Interviewer: How does a nanobody grip a surface where greasy side chains lie among charges of both signs? That is the problem posed by this site on the Rhizobium quinol monooxygenase YgiN.

The target is MATNNNETAALAPTTYFIKFKVKPGKNADFEKAIGEVMDGVREKETGNVYCDLLRFPEDHQTYAIVERFKDVEASAIHAEGEHIETFKAAILKNDLLDGPPEVQDLAFIRSK

The starting nanobody is QVQLVESGGALVQPGGSLRLSCAASGFTPDSVFFRWYRQAPGKEREWVAGMIIKDDFTSYEDSVKGRFTISRDDARNTVYLQMNSLKPEDTAVYYCNVGFGDRYWGQGTQVTVSS

Predicted starting complex, target first:
Amino acid sequence: MATNNNETAALAPTTYFIKFKVKPGKNADFEKAIGEVMDGVREKETGNVYCDLLRFPEDHQTYAIVERFKDVEASAIHAEGEHIETFKAAILKNDLLDGPPEVQDLAFIRSK
Amino acid sequence: QVQLVESGGALVQPGGSLRLSCAASGFTPDSVFFRWYRQAPGKEREWVAGMIIKDDFTSYEDSVKGRFTISRDDARNTVYLQMNSLKPEDTAVYYCNVGFGDRYWGQGTQVTVSS
Repeated sequence: MATNNNETAALAPTTYFIKFKVKPGKNADFEKAIGEVMDGVREKETGNVYCDLLRFPEDHQTYAIVERFKDVEASAIHAEGEHIETFKAAILKNDLLDGPPEVQDLAFIRSK
Repeated sequence: QVQLVESGGALVQPGGSLRLSCAASGFTPDSVFFRWYRQAPGKEREWVAGMIIKDDFTSYEDSVKGRFTISRDDARNTVYLQMNSLKPEDTAVYYCNVGFGDRYWGQGTQVTVSS
């Protein structure tokens, strides 16, 4: 069996856990802005496997996105999407966050 | 403690150019967001431009798009605002702000656009 050295070059992450700390009083504005991203994912990103918005029950200012893409190409398309740029602009202009987003790359192991 | 020092403001004629600087010193916990604001006499402070450092992403208020450009020099921990095609409506004190968790503003730098 031939060993393909491209495996290390192709190990770019396709699953993410992202936490957002939202400034007090900005929850509705944040939910609107991130909801528009998720609408864009649903409407335009056939390579998205899932994208869920969650909020911590004991800390209403902390949200999470859990998302997975089919492959690295789908992840790159997402990162370059116009809806992502619109969200970044909203973060800057409307001062939505109380800390930098915490991004964790995860390895997909299995699903049901 | 973060200290922000704006400089480069001057009196210029309409159509002229200026480059403003925002030098940061002291503790800067993550340098994630840089913003420029301005405040004209008798008006509220308004957002002008911002940058997300990690993403090299910039965004501008509609009235300055195409005329103003935000940039940075990481070695000097300095952010710039290049202002071209200046109009009398751009007359204001300009402030920079470091994004999250930090509520400090510098003293500002005066830009006056007048014949």

Designer: The target offers a helical stretch from E85 to K93, with loops carrying K23 and D95 to P101. Both chains are numbered sequentially, without antibody conventions. Every structure and binding outcome here is computed, not measured.

Interviewer: Our substitutions are all in the binder, with the starting design as the baseline. What about G50N, where the CDR2 glycine grazes target L92?

Designer: Predicted binding is much weaker, with no reliable pose. There may be little room for a side chain here.

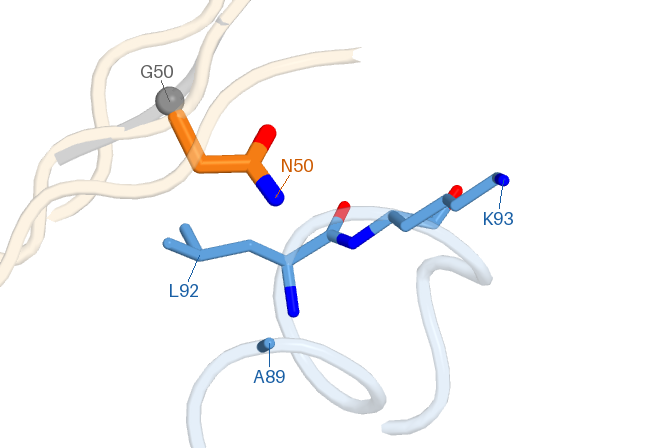
G50N near target A89, L92 and K93, with the old side chain gray, the new one orange and target residues blue. These views use one predicted model apiece and draw its polar contacts as dashes; the text goes by what most predictions agree on, which may be fewer bonds.

Interviewer: And F57Y? This CDR2 ring rests on target E85, K88, A89 and L92.

Designer: Predicted affinity falls. Tyrosine hydrogen-bonds to the E85 backbone and keeps the other contacts, but perhaps that does not repay stripping water from its hydroxyl.

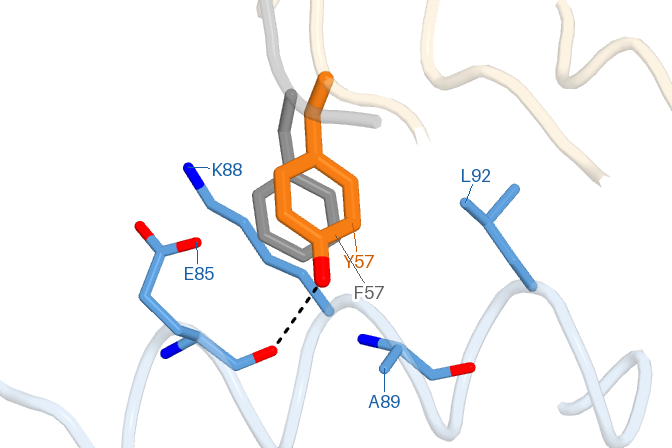
F57Y with target E85, K88, A89 and L92.

Interviewer: Take V32L/F57M/G99A. F57 lies along that helix, CDR1's V32 touches target P100, and CDR3's G99 has no steady partner.

Designer: It is predicted to bind far worse. No dependable pose emerges, so the cause is unclear.

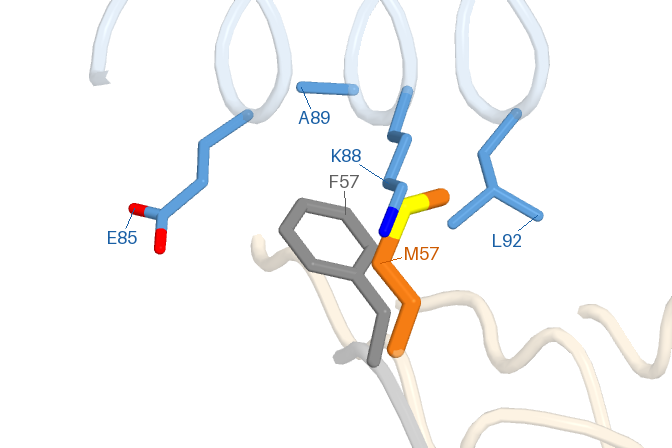
F57M with target E85, K88, A89 and L92.

Interviewer: What does S59T do in CDR2, where serine touches target A89?

Designer: Predicted affinity holds about level. Threonine also reaches L92, apparently to little effect, and the baseline keeps serine.

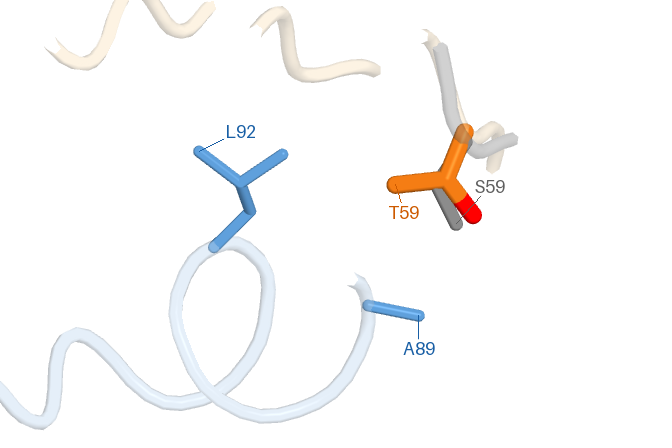
S59T with target A89 and L92.

Interviewer: In G50S/R103M, the glycine skims target L92, and the CDR3 arginine sits near the like-charged target K23.

Designer: The pair is expected to reduce affinity sharply. Serine presses on L92 and methionine hardly meets K23. Binder F33 loses target I91, and binder R35 loses its L92 hydrogen bond and D95 packing, suggesting that the interface shifts.

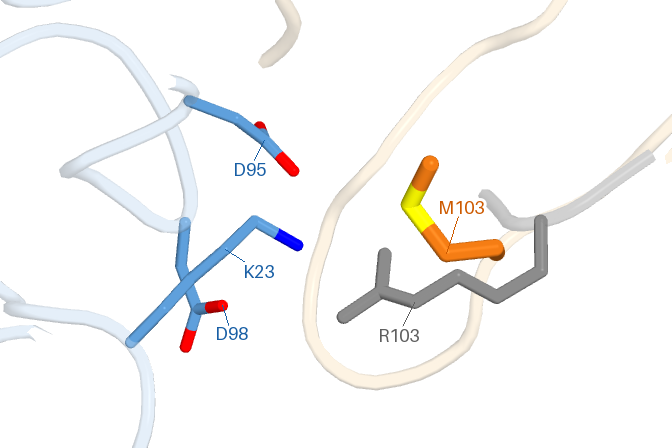
R103M with target K23, D95 and D98.

Interviewer: Consider R35Q/G101E. CDR1's R35 bonds to the target's L92 backbone and pairs with D95, while CDR3's G101 brushes target K23 and D98.

Designer: Predicted binding is stronger, making this the baseline. Glutamine merely rests on L92. Glutamate lies against P24 and D98, with a backbone hydrogen bond to D98 despite their like charges. Those contacts may outweigh the lost salt bridge, though neither substitution is tested alone.

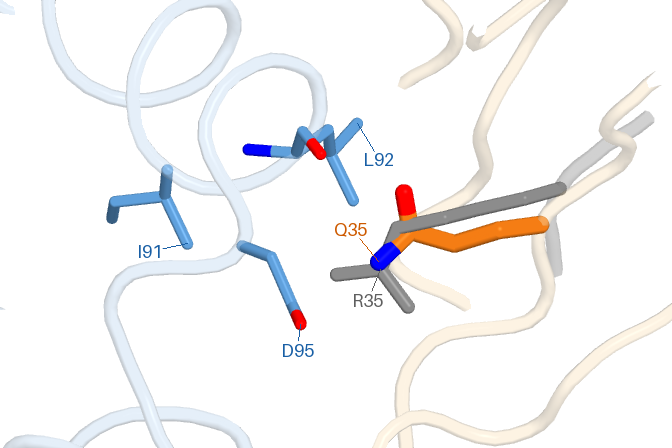
R35Q with target I91, L92 and D95.

Interviewer: Then Q35R/G99V/F100G? Q35 touches target L92, binder G99 skirts target K23 and L97 to G99, and F100 in CDR3 now makes a backbone hydrogen bond with target K23.

Designer: Predicted affinity rises, and all three join E101 in the baseline. R35 regains D95 and bonds to the I91 and L92 backbones. Valine meets D98, which the new glycine only grazes. Binder R103 gains a D98 salt bridge and an L97 backbone bond, while binder E61 loses its K93 salt bridge and E101 its D98 bond. Removing the ring may let CDR3 settle differently, but the credit is shared.

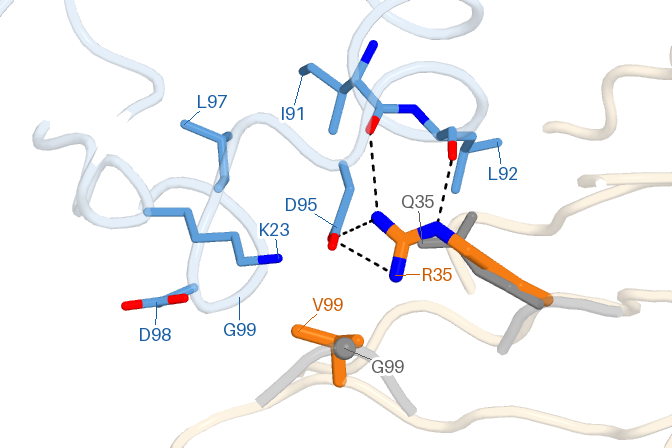
Q35R/G99V with target K23, I91, L92, D95, L97, D98 and G99.

Interviewer: How about G50W/D55Q/R103V? G50 borders target L92, CDR2's D55 pairs with target K88, and R103 with target D95 and D98.

Designer: Predicted binding is far weaker, and the pose is uncertain. Crowding and the removal of salt bridges could both contribute.

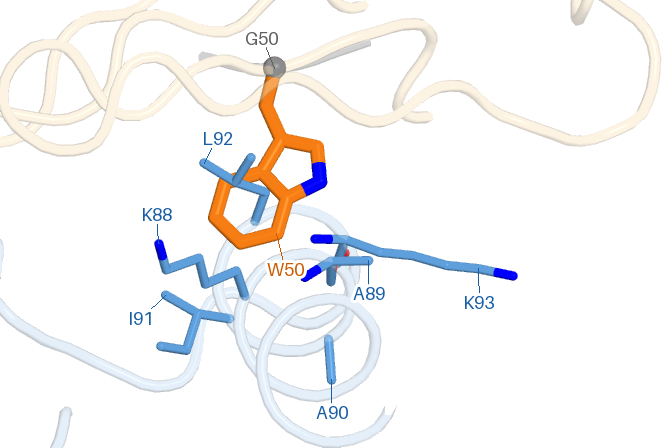
G50W with target residues K88 to K93.

Interviewer: And G50S/F57S/V99L, where G50 and F57 face target L92 and V99 touches target D98?

Designer: This is predicted to bind much worse, without a trustworthy pose. Losing the ring's cover of the helix is one possible cause.

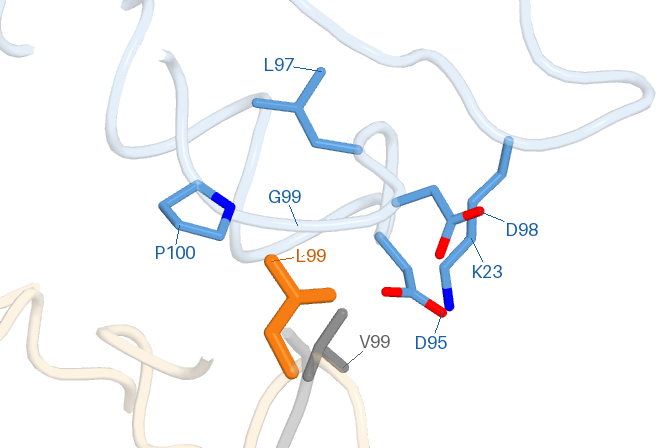
V99L with target K23, D95 and L97 to P100.

Interviewer: F33I changes a CDR1 ring that spans target I91, L92, L97, G99 and P100.

Designer: Predicted affinity barely moves, so the baseline stands. Of those partners, isoleucine keeps only G99 and P100. Framework W47 gains a hydrogen bond to the target's L92 backbone, which may compensate.

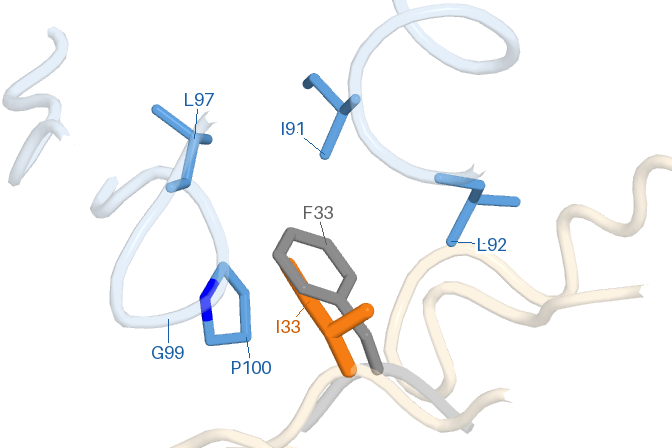
F33I with target I91, L92, L97, G99 and P100.

Interviewer: What of F33W/F57Y, replacing that same ring and the one along the target helix?

Designer: Predicted affinity falls steeply. Tryptophan adds P101, and tyrosine bonds to the E85 and A89 backbones. However, binder R35 loses its I91 bond and D95 packing, and V99 leaves D98. Extra bulk may displace these neighbours, though F57Y was already unfavorable alone.

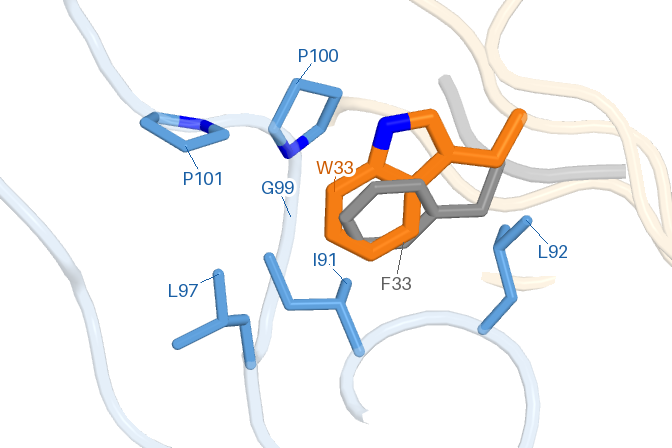
F33W with target I91, L92, L97 and G99 to P101.

Interviewer: R103K keeps the charge of an arginine that touches target K23, pairs with D95 and D98, and bonds to the L97 backbone.

Designer: It is predicted to bind worse. Lysine retains only the D95 salt bridge, and binder R35 loses its I91 bond. Arginine's broad guanidinium group probably serves several partners in a way a single amine cannot.

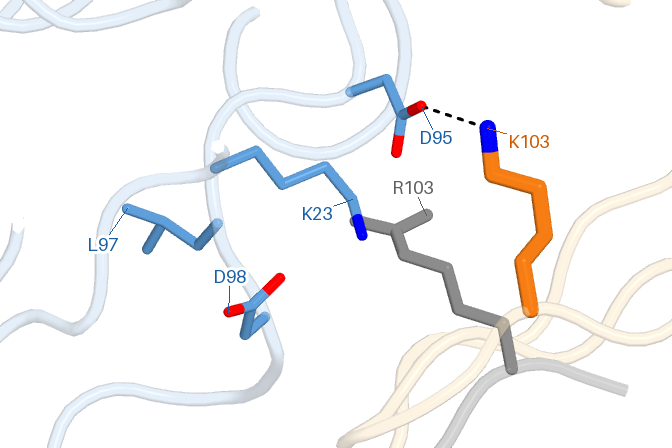
R103K with target K23, D95, L97 and D98.

Interviewer: What happens with G50E/S59H, beside target L92 and A89 respectively?

Designer: Predicted binding is much weaker, with no convincing pose. Two larger polar groups may not fit against the helix.

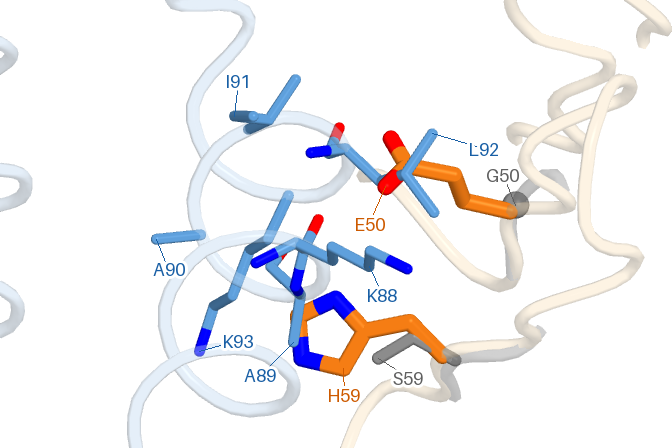
G50E/S59H with target residues K88 to K93.

Interviewer: Take F34S/R35L/G100D. CDR1's F34 grazes target L92, R35 holds target I91, L92 and D95, and binder G100 brushes target D98 and G99.

Designer: These are expected to reduce affinity greatly. Serine has no steady contact, leucine keeps only L92, and aspartate barely reaches D98. Binder R103 loses its links to L97 and D98. Trading a positive charge for a negative one plausibly suits this acidic loop poorly.

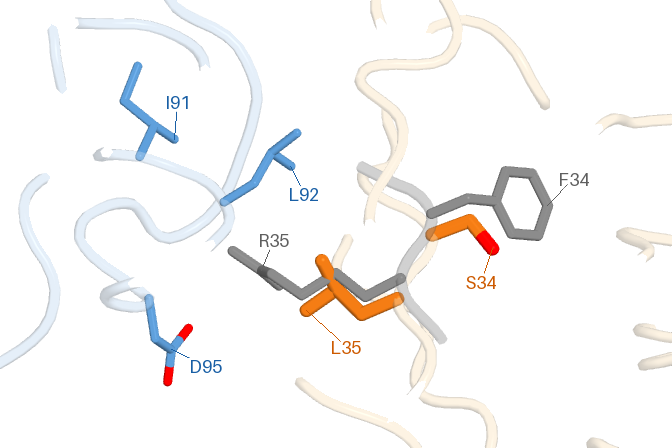
F34S/R35L with target I91, L92 and D95.

Interviewer: And V32T/F33I? V32 now just skims target P100, while F33 covers the hydrophobic patch from target I91 to P100.

Designer: Predicted binding is about unchanged, and the baseline stays. Contacts mirror F33I alone, with threonine skimming P100 too, so binder position 32 seems to tolerate the hydroxyl.

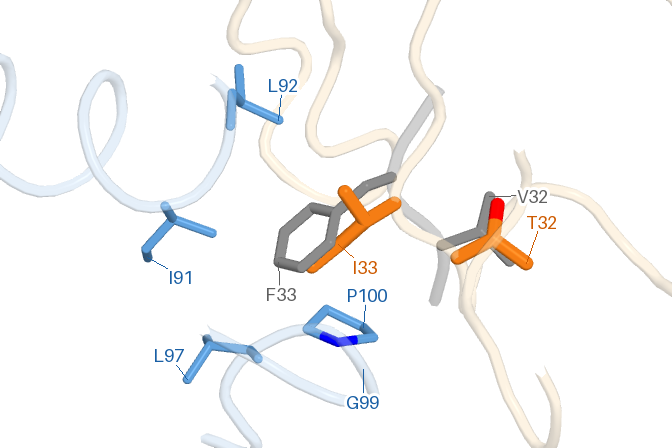
V32T/F33I with target I91, L92, L97, G99 and P100.

Interviewer: What about S31N, where the CDR1 serine scarcely reaches target P100?

Designer: It is expected to enhance affinity and enters the baseline. Asparagine lies against the proline ring, so its extra reach probably makes a glancing contact useful.

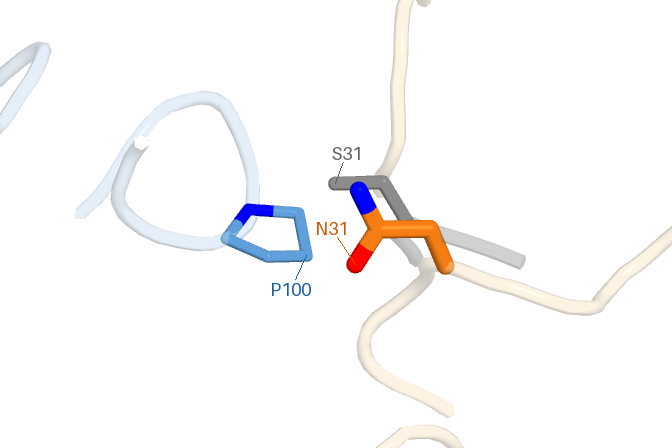
S31N with target P100.

Interviewer: Consider I52M/D55H/R103Y. CDR2's I52 rests on target K88 and L92, D55 pairs with K88, and R103 with the target's two loop aspartates.

Designer: Predicted affinity falls a long way. Methionine adds I91, histidine leans on K88, and tyrosine hydrogen-bonds to K23 and D95, while binder R35 loses its I91 bond. These contacts seem a poor exchange for the salt bridges.

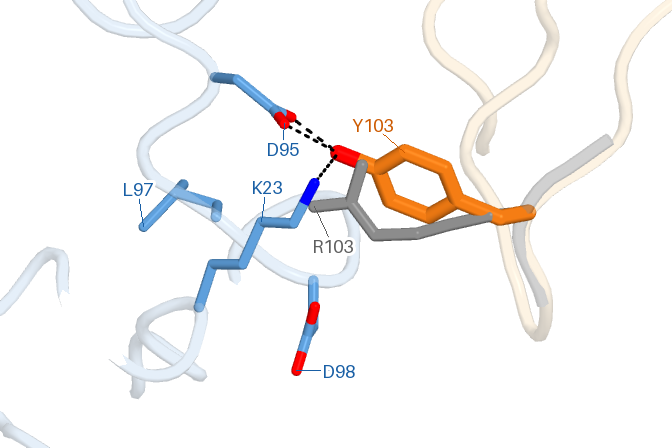
R103Y with target K23, D95, L97 and D98.

Interviewer: And R35L/G100Q/R103Y? Both arginines pair with target D95, and binder G100 skims target D98 to P100.

Designer: Predicted binding is weaker. Leucine touches L92, glutamine grazes D98, and tyrosine bonds to K23. Binder E101 gains a backbone bond with D98, but that probably cannot replace both arginines' charge pairing.

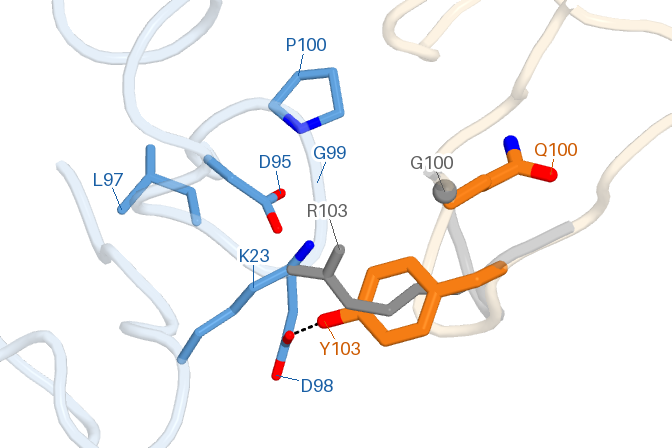
G100Q/R103Y with target K23, D95 and L97 to P100.

Interviewer: Which design comes out best overall?

Designer: The one carrying S31N/G99V/F100G/G101E, with R35 restored. It is predicted to bind far better than the start, with a confidently modelled interface.

Its sequence is QVQLVESGGALVQPGGSLRLSCAASGFTPDNVFFRWYRQAPGKEREWVAGMIIKDDFTSYEDSVKGRFTISRDDARNTVYLQMNSLKPEDTAVYYCNVVGEDRYWGQGTQVTVSS

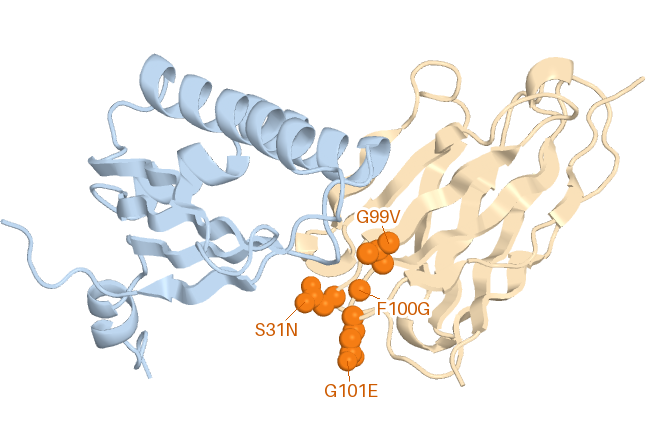
The final complex, with the target pale blue, the binder pale orange and side chains that differ from the start as orange spheres.

Interviewer: So what does this target want from a binder?

Designer: The predictions favor hydrophobic cover around target L92 from binder F33, W47, I52 and F57, although isoleucine also serves at 33. Around that core they favor complementary charges: binder D55 for target K88, and arginines at 35 and 103 for the acidic loop and nearby backbone. The evidence is clearest for R103, since one improved design lacked R35. They also favor binder N31 against target P100, and CDR3's V99, G100 and E101 as a set.

Avoid tyrosine at binder position 57 and lysine at 103, and keep 50 as glycine, since every variant that changes it is predicted to bind far worse. Extra contacts alone do not ensure stronger predicted binding, especially when neighbours lose theirs.